Biochemist: The target is an AMP-binding enzyme C-terminal domain-containing protein from Amniota: SAAWKEPWAGPCAGAELSLCSPRYRIGPFEVESALIEHPAVAEAAVVSSPDPVRGEVVKAFIVVTPAFVSHDREKLTLELQQHVKKATAPYKYPRKVEFVQDLPKTVSGKIQRKVLKNKEWARV

The starting antibody Fv is: VH: EVQLQQSGPELVKPGASVKISCKASGYTYASYDMHWVKQSHGKSLEWVGYTDSFDGETGYNQKFKSKATLTLDNSSRTAYMELRSLTSEDSAVYYCVRLNTYTWDYWRYYWGQGTTLTVSS VL: DIKMTQSPSSMYASLGERVTITCKASQGKYNWLSWFQQKPGKSPKTLIYRATNLADGVPSRFSGSGSGQDYSLTISSLEYEDMGIYYCLQMSPGSPTFGAGTKLELK

This is the structural model for those sequences.
């Protein structure tokens, strides 16, 4: 898929994961970093999500900051998507956004993105 | 409630082109995919393709790739399907179908009222 | 592409009767199947999404079942307003595919 080029988001065609296009090598870390810059985002984790038309798309799980808890979720979703598109390449924004209370973590505090991805793909 | 308003019926001659529009009414912040569907003789339904409301990404059914061009104008919230080199086989009712792309509303389909295209010599 | 075989192509049924319409997919990977109802002169209306989920505002007499390659739409007790054509749609990467339709008529 041309929409995602990172080990979490799925591979591009070719021998190395970076070969779909040099201009589109923005990975989940870059998307997460862009999301964290937005004042509404306390934590972010990005995984691939199944899409019936595209095969898979980028999905972000977001823990909102207290100031944004009461904000309209559709409106906030669009704001976050626009923010990432502006901060990264045009095709590297999360097509899906889900707001959560917390993210799964290891005992050392590392976000368990594989847990999120496995749960996401089990929903299919 | 989102409603989709399509342009009116078209009567065109073979060889011409036509551009059918689909405008969303009502207010929504949701990003969506706008799909197009062809219905022949009030029976068979065929998927034509889609356009993403946010980034303009377009995908086509291979059968329609040389026939249709799909675009979307975000400022007017209007999607367009252009059909070219028209023949009698293109006579059909064409629908736009909006599919929201948020996870909480992912599978909701909103159908336009349809646009009847008649290609007649 | 996935081929969808919808059965029957048409049927007659009486008010109050239990009606079942089936769709068989040539491949079964996901349960991304929806059911639609179309009345004469109208656009299709969603009845069921993801095989078993009733869409908002759809009467509870409609239900969907199945997974993989075999899916069914059931109307538990037919009402007059249920006449029309019913379609399944399998969403898949590439080209979503519709069944050929089932015309439901009163006896």
């Amino acid at each position: 898929s041309a929409a995602w080029k990172e080990p979490w988001a799925g591979p591009c065609a070719g021998a190395e994961l970076s070969l779909c296009s040099p201009r589109y090598r923005i990975g989940p870390f870059e998307v997460e970093s862009a999301l964290i810059e937005h004042p509404a985002v306390a934590e972010a984790a990005v995984v691939s999500s199944p899409d019936p038309v595209r095969g898979e798309v980028v999905k972000a799980f977001i823990v909102v900051t207290p100031a944004f808890v009461s904000h309209d979720r559709e409106k906030l979703t669009l704001e976050l998507q626009q923010h990432v598109k502006k901060a990264t390449a045009p095709y590297k924004y999360p097509r899906k956004v889900e707001f959560v209370q917390d993210l799964p973590k290891t005992v050392s505090g590392k976000i368990q993105r594989k847990v999120l991805k496995n749960k996401e793909w089990a929903r299919v | 409630e989102v409603q989709l308003q399509q342009s009116g019926p078209e009567l065109v001659k073979p060889g011409a082109s036509v551009k059918i529009s689909c405008k969303a009414s009502g207010y929504t912040y949701a990003s969506y995919d706008m799909h197009w569907v062809k219905q022949s003789h009030g029976k068979s339904l065929e998927w034509v393709g889609y356009t993403d409301s946010f980034d303009g990404e377009t995908g086509y059914n291979q059968k329609f790739k040389s026939k249709a061009t799909l675009t979307l104008d975000n400022s007017s919230r209007t999607a367009y399907m252009e059909l070219r080199s028209l023949t009698s086989e293109d006579s059909a009712v064409y629908y736009c179908v909006r599919l929201n792309t948020y996870t909480w509303d992912y599978w909701r389909y909103y159908w336009g009222q349809g646009t009847t295209l008649t290609v007649s010599s | 592409d996935i081929k969808m075989t919808q059965s029957p192509s048409s049927m007659y049924a009486s008010l109050g009767e239990r009606v079942t319409i089936t769709c068989k997919a040539s491949q079964g990977k996901y349960n991304w199947l929806s059911w639609f109802q179309q009345k004469p002169g109208k656009s299709p209306k969603t009845l069921i999404y993801r095989a078993t989920n009733l869409a908002d505002g759809v009467p509870s007499r409609f239900s969907g079942s199945g997974s993989g390659q075999d899916y069914s739409l059931t109307i538990s007790s037919l009402e007059y307003e249920d006449m029309g054509i019913y379609y399944c749609l399998q969403m898949s990467p590439g080209s979503p595919t519709f069944g050929a339709g089932t015309k439901l008529e009163l006896k």

Structural biologist: Every structure and every effect on binding here is computed rather than measured.

Biochemist: Numbering sequentially along each chain, with H: for heavy, L: for light and target residues unprefixed, what's the binding outcome of H:p.Phe54Tyr with L:p.Pro93Thr?

Structural biologist: A predicted reduction. H:Phe54 in CDR-H2 rests against Gln81, Gln82, Lys85 and Tyr93, while L:Pro93 in CDR-L3 meets Pro52 and Gly55. Both substitutions add a hydroxyl at a packing site, but the variant cannot be placed reliably, and neither can be blamed individually.

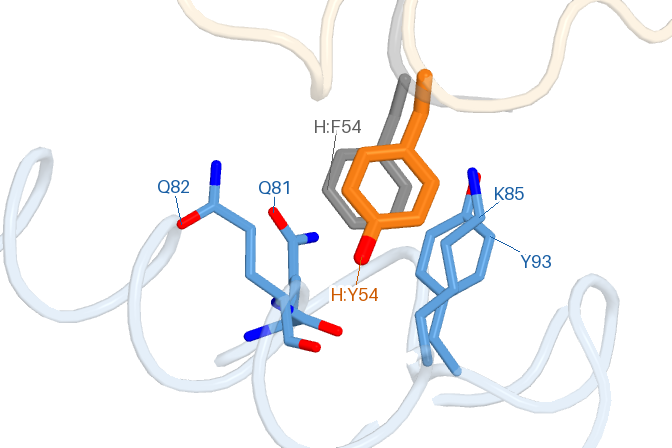
H:p.Phe54Tyr overlaid on the earlier pose near Gln81, Gln82, Lys85 and Tyr93, with the old side chain gray, the new orange and target residues blue. In every panel, a dashed line is a polar contact in that particular model; the discussion ignores those that don't recur across predictions.

Biochemist: Tell me whether L:p.Pro93Leu alone leaves binding better or worse.

Structural biologist: Worse, as modelled, with no dependable pose. Proline's compact ring restricts the backbone and may shape CDR-L3 to fit Pro52 and Gly55. Leucine is also nonpolar, but larger and more flexible.

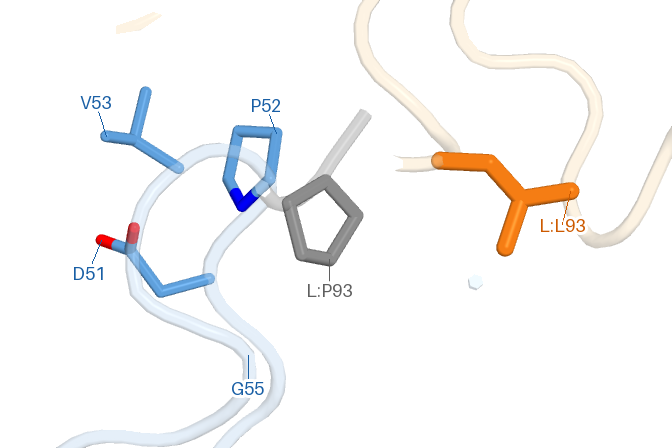
L:p.Pro93Leu overlaid on the earlier pose, beside Asp51, Pro52, Val53 and Gly55.

Biochemist: Is H:p.Tyr29Leu with L:p.Ser92Met neutral as far as binding goes?

Structural biologist: Yes, it is predicted to be neutral. H:Tyr29 in CDR-H1 lies along helical Glu74, Lys75 and Leu78, whereas leucine only grazes Glu74. The binder shifts and H:Tyr27 settles against Glu74, perhaps compensating. Either residue at L:92 just brushes Pro52. The start remains the working design.

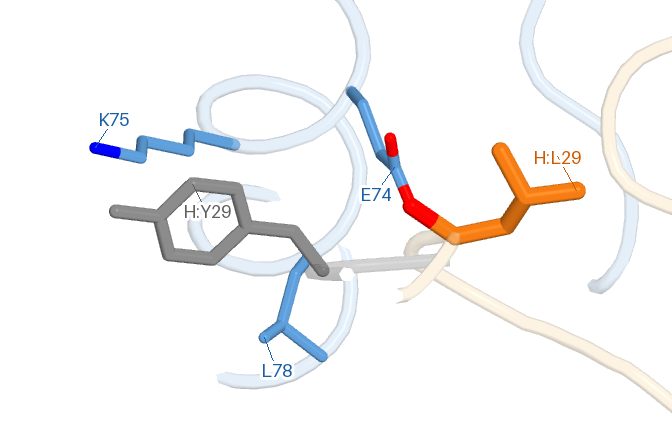
H:p.Tyr29Leu beside Glu74, Lys75 and Leu78.

Biochemist: What's the outcome of combining H:p.Tyr50Val, H:p.Asp52Lys and H:p.Trp107Ile?

Structural biologist: A reduction in computed binding. H:Asp52 forms salt bridges with Arg54 and Arg95 and a hydrogen bond with Tyr93, so lysine would face like charges. The other substitutions remove aromatic rings, H:Tyr50 from Val53 and H:Trp107 from Pro52. Any could hurt, and the new contacts are too uncertain to read.

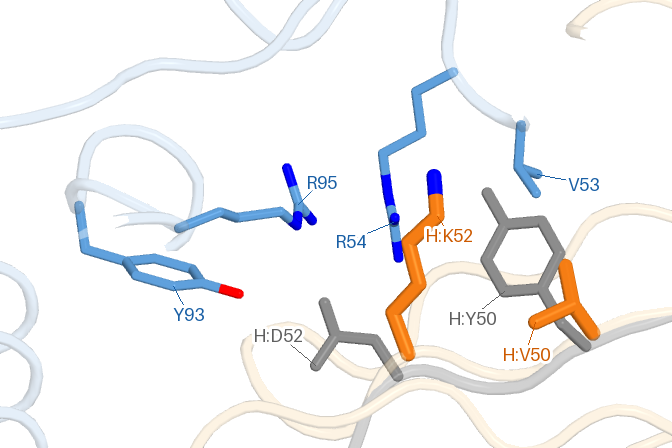
H:p.Asp52Lys and H:p.Tyr50Val overlaid on the earlier pose, with Val53, Arg54, Tyr93 and Arg95.

Biochemist: Does H:p.Tyr50Trp with L:p.Gly94Phe bind better or worse than the working design?

Structural biologist: Neither; predicted binding looks about equal, and the pair is not kept. The larger H:Trp50 reaches Arg54 as well as Val53, and L:Phe94 turns a glancing contact with Val53 into a hydrogen bond between backbones. H:Glu57 loses its salt bridges to Arg54 and Arg95, while H:Asp33 gains one to Arg95. Gains and losses may cancel.

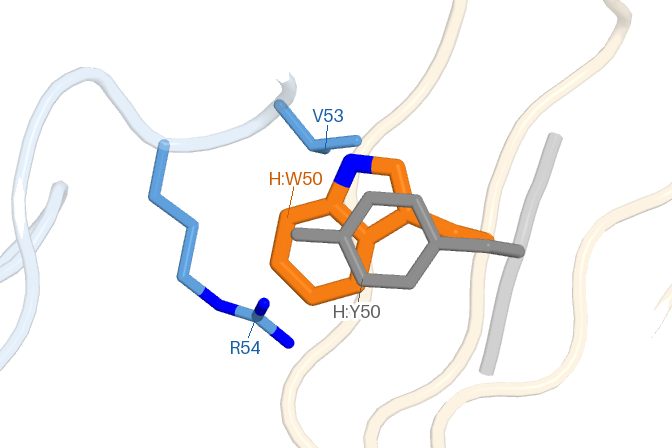
H:p.Tyr50Trp beside Val53 and Arg54.

Biochemist: Is L:p.Tyr30Pro with L:p.Pro93Ala a neutral change?

Structural biologist: No, it's predicted to be detrimental. This step removes the CDR-L1 ring that touches Val124 and the proline facing Pro52 and Gly55. Adding one proline and removing another could reshape both loops, though no trustworthy pose confirms that.

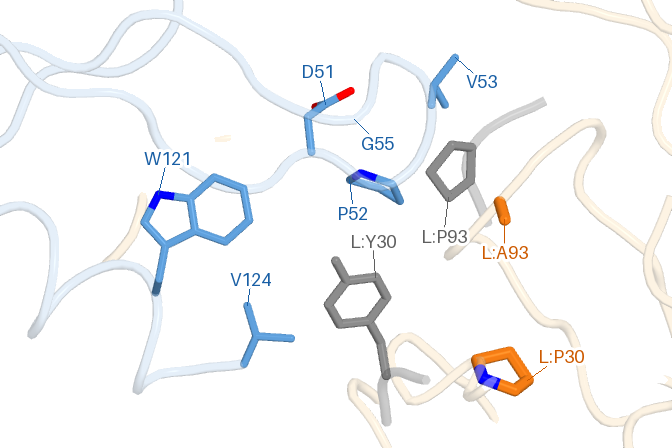
L:p.Pro93Ala and L:p.Tyr30Pro with Pro52, Gly55, Trp121 and Val124.

Biochemist: What comes of H:p.Thr101Gln, H:p.Tyr106Pro and L:p.Pro93Ser together?

Structural biologist: A reduction in expected binding. In CDR-H3, H:Thr101 only skims Arg95 and Lys96, and H:Tyr106 has no persistent target contact. The variant's placement is uncertain. Losing L:Pro93 is again a plausible cause, but the new proline could also distort CDR-H3.

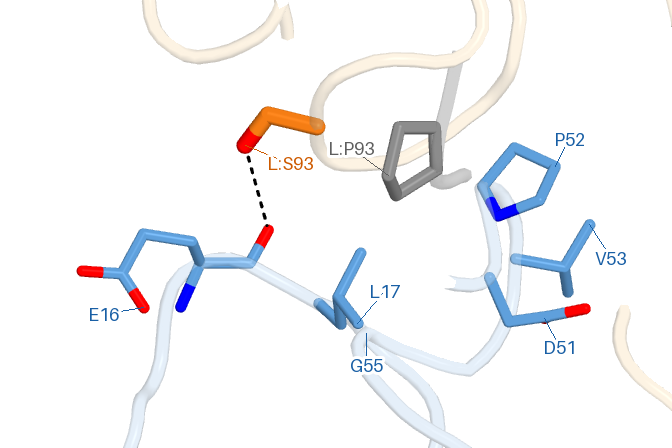
L:p.Pro93Ser near Asp51, Pro52, Val53 and Gly55.

Biochemist: Tell me whether H:p.Tyr106Lys with L:p.Pro96Phe leaves binding better or worse.

Structural biologist: Far better by prediction, and this becomes the working design. L:Pro96 has no stable contact, but phenylalanine reaches from CDR-L3 to Pro52 and Val53, a nonpolar loop well suited to an aromatic ring. H:106 stays disengaged, so the ring is the likelier contributor, though it is not isolated. As the binder repositions, H:Thr101 meets Pro52 and L:Arg50 hydrogen-bonds to the Arg123 backbone. The gain comes despite H:Asp33 nearing the like-charged Asp51, H:Tyr29 leaving Glu74 and L:Tyr30 leaving Val124.

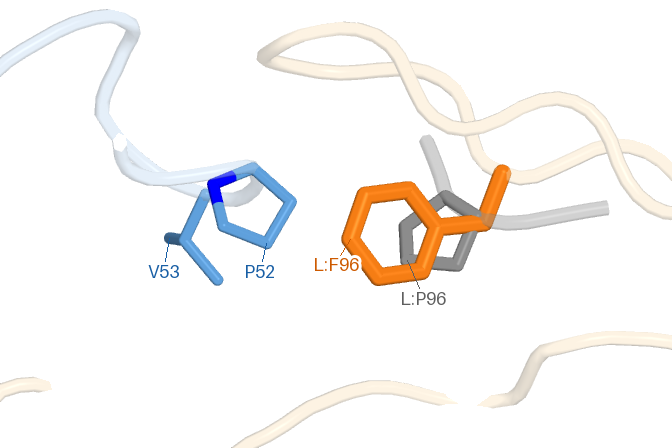
L:p.Pro96Phe beside Pro52 and Val53.

Biochemist: Is L:p.Trp32Ser neutral?

Structural biologist: No, it's detrimental in the model. The broad indole of L:Trp32 in CDR-L1 covers Pro50, Asp51, Pro52 and Val124. Serine, apparently too small to span that surface, holds no lasting contact, and the binder shifts.

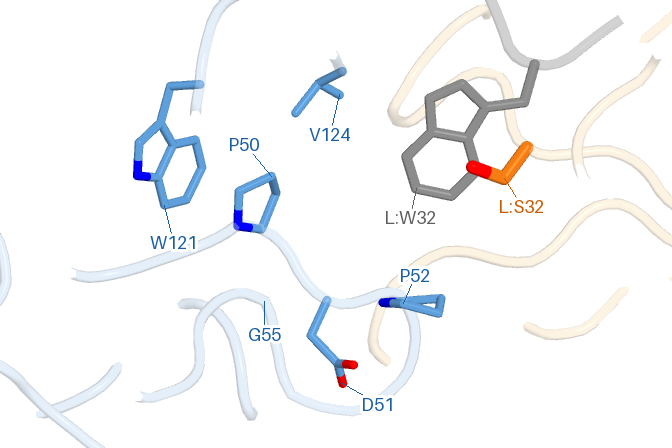
L:p.Trp32Ser with Pro50, Asp51, Pro52 and Val124.

Biochemist: What's the binding outcome of H:p.Phe54Leu?

Structural biologist: A predicted improvement, which is carried forward. In the working design, phenylalanine contacts Leu78, Gln81, Gln82, Lys85 and Tyr93. Leucine retains Gln81, Lys85 and Tyr93, and its backbone hydrogen-bonds to Lys85. Nearby, H:Ala30 meets Thr77, H:Asp55 meets Tyr93, and H:Tyr27 replaces H:Thr28 against Glu74. A smaller hydrophobic side chain may let the loops sit more snugly on the helix.

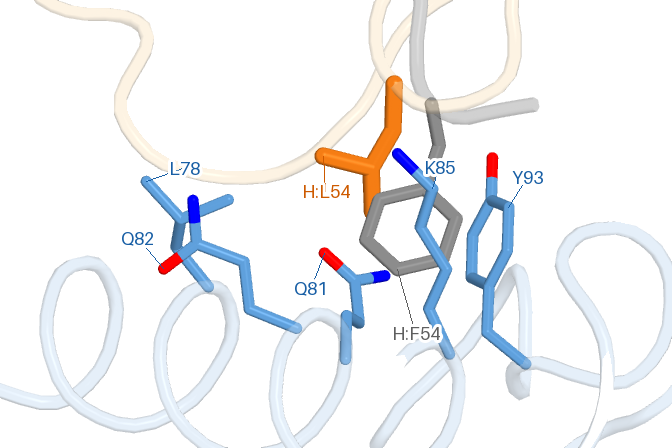
H:p.Phe54Leu, with the old binder overlaid on the new pose, near Leu78, Gln81, Gln82, Lys85 and Tyr93.

Biochemist: Is binding better or worse with H:p.Leu54Gln and L:p.Pro93Arg?

Structural biologist: Far worse, as computed. Glutamine hydrogen-bonds to Lys85 but gives up leucine's packing. L:Pro93 now lies against Arg54 and Gly55, and arginine keeps only Gly55. Hydrogen bonds from H:Ser31 to Gln81 and H:Asp52 to Tyr93 disappear, although L:Gly94 gains a backbone bond to Pro52. Polar groups seem poor replacements for this packing, but each substitution's share is unknown.

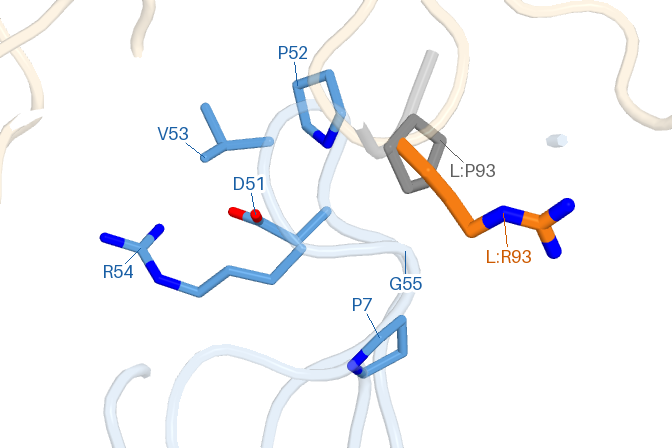
L:p.Pro93Arg near Pro52, Val53, Arg54 and Gly55.

Biochemist: Are H:p.Leu99Phe, H:p.Asn100Asp and H:p.Trp104Ser neutral together?

Structural biologist: No, they're predicted to be beneficial, and all join the working design. In CDR-H3, H:Leu99 hardly reaches Pro52, whereas phenylalanine presses against both Pro52 and Val53. H:Trp104 leans on Arg123, while serine hydrogen-bonds to Lys59, Glu120 and Arg123, a charged cluster that plausibly suits a small hydroxyl. H:100 has no consistent contact either way. The pose adjusts, adding hydrogen bonds from H:Tyr102 to Glu74 and between the H:Tyr29 and Leu78 backbones. The credit belongs to the combination.

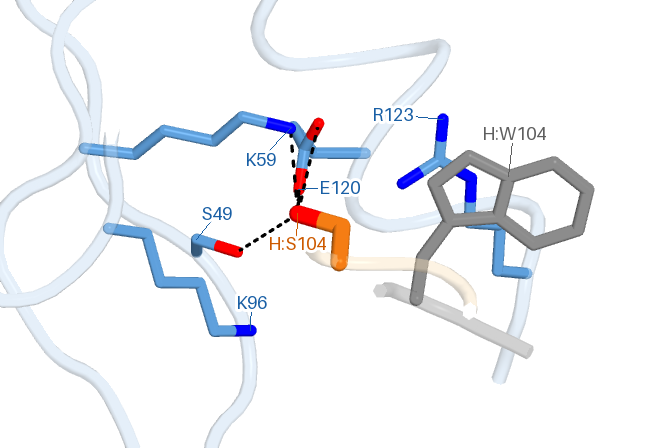
H:p.Trp104Ser with Lys59, Glu120 and Arg123.

Biochemist: What's the outcome of the reversions H:p.Phe99Leu and H:p.Ser104Trp?

Structural biologist: A modelled reduction, so neither is adopted. Leucine again just grazes Pro52, and tryptophan trades serine's hydrogen bonds for packing against Pro50 and Arg123. The new bonds to Glu74 and Leu78 also vanish. H:Asp100 alone therefore does not sustain the gain; H:Phe99, H:Ser104 or both appear to matter.

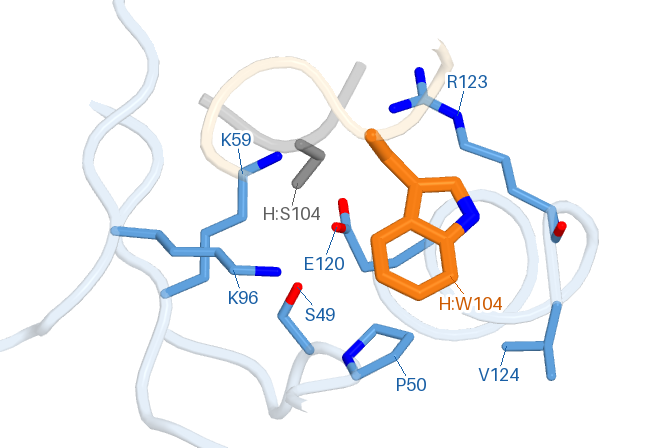
H:p.Ser104Trp with Pro50, Lys59, Glu120 and Arg123.

Biochemist: Does H:p.Asp55Ser leave binding better or worse?

Structural biologist: Neither; computed binding is about equal, and the working design stands. H:Asp55 touches Pro90 and Tyr93 and forms a salt bridge with Arg95, while serine keeps only Pro90. The binder shifts, and H:Arg108 loses its salt bridge to Glu74. However, H:Asp33 picks up Arg95, so neighbouring acids may cover for one another.

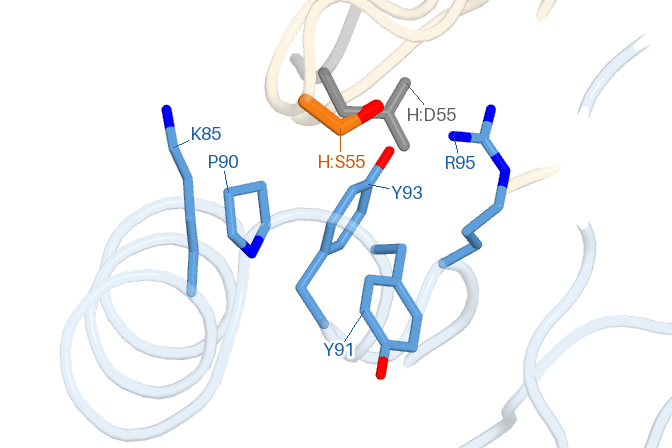
H:p.Asp55Ser near Pro90, Tyr93 and Arg95.

Biochemist: Is L:p.Trp32Lys neutral for binding?

Structural biologist: No, it's expected to be detrimental. Lysine retains Pro52 but loses Pro50, Asp51 and Val124, and forms no salt bridge with Asp51. L:Tyr30 also leaves Val124, and L:Pro93 leaves Gly55. Taken with the serine result, this suggests the site needs a broad, flat surface that length and charge cannot replace.

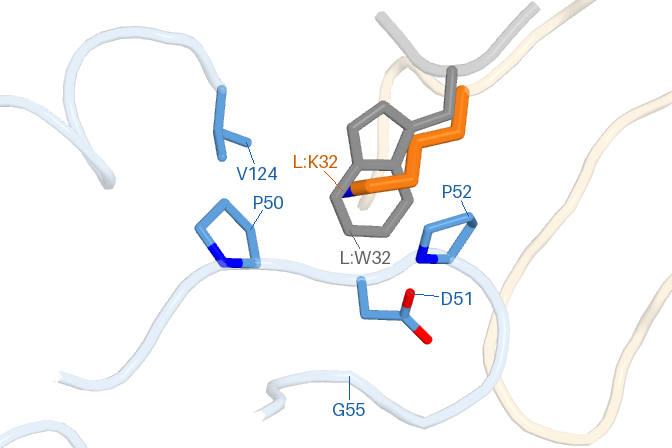
L:p.Trp32Lys with Pro50, Asp51, Pro52 and Val124.

Biochemist: Which design is best overall?

Structural biologist: The one carrying H:p.Phe54Leu, H:p.Leu99Phe, H:p.Asn100Asp, H:p.Trp104Ser, H:p.Tyr106Lys and L:p.Pro96Phe. Its interface is confidently modelled, and its predicted binding is far better than the start's.

Its sequence is: VH: EVQLQQSGPELVKPGASVKISCKASGYTYASYDMHWVKQSHGKSLEWVGYTDSLDGETGYNQKFKSKATLTLDNSSRTAYMELRSLTSEDSAVYYCVRFDTYTSDKWRYYWGQGTTLTVSS VL: DIKMTQSPSSMYASLGERVTITCKASQGKYNWLSWFQQKPGKSPKTLIYRATNLADGVPSRFSGSGSGQDYSLTISSLEYEDMGIYYCLQMSPGSFTFGAGTKLELK

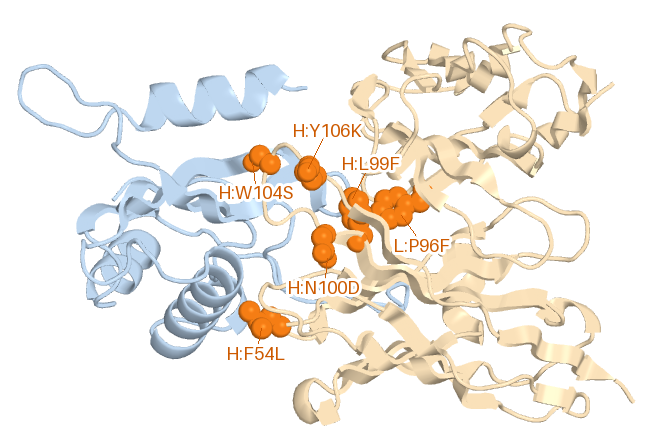
The whole final complex, with the target pale blue, the binder pale orange and side chains that differ from the start as orange spheres.

Biochemist: What does this target want from a binder?

Structural biologist: The predictions favor nonpolar rings around Pro52 and Val53. Single substitutions support keeping L:Trp32 and L:Pro93, while L:Phe96 and H:Phe99 have support only in combinations. Against Gln81, Lys85 and Tyr93, they prefer leucine to phenylalanine at H:54.

The charged patches appear to want polar partners: H:Asp33, H:Asp52, H:Asp55 and H:Glu57 facing Arg54 and Arg95, with some redundancy, and probably a small hydrogen-bonding residue at H:104 facing Lys59, Glu120 and Arg123.

The predictions disfavor removing the indole at L:32 or replacing L:Pro93, since every such variant fares worse. More tentatively, because the evidence comes from combined substitutions, they argue against a positive charge at H:52 or a polar side chain at H:54.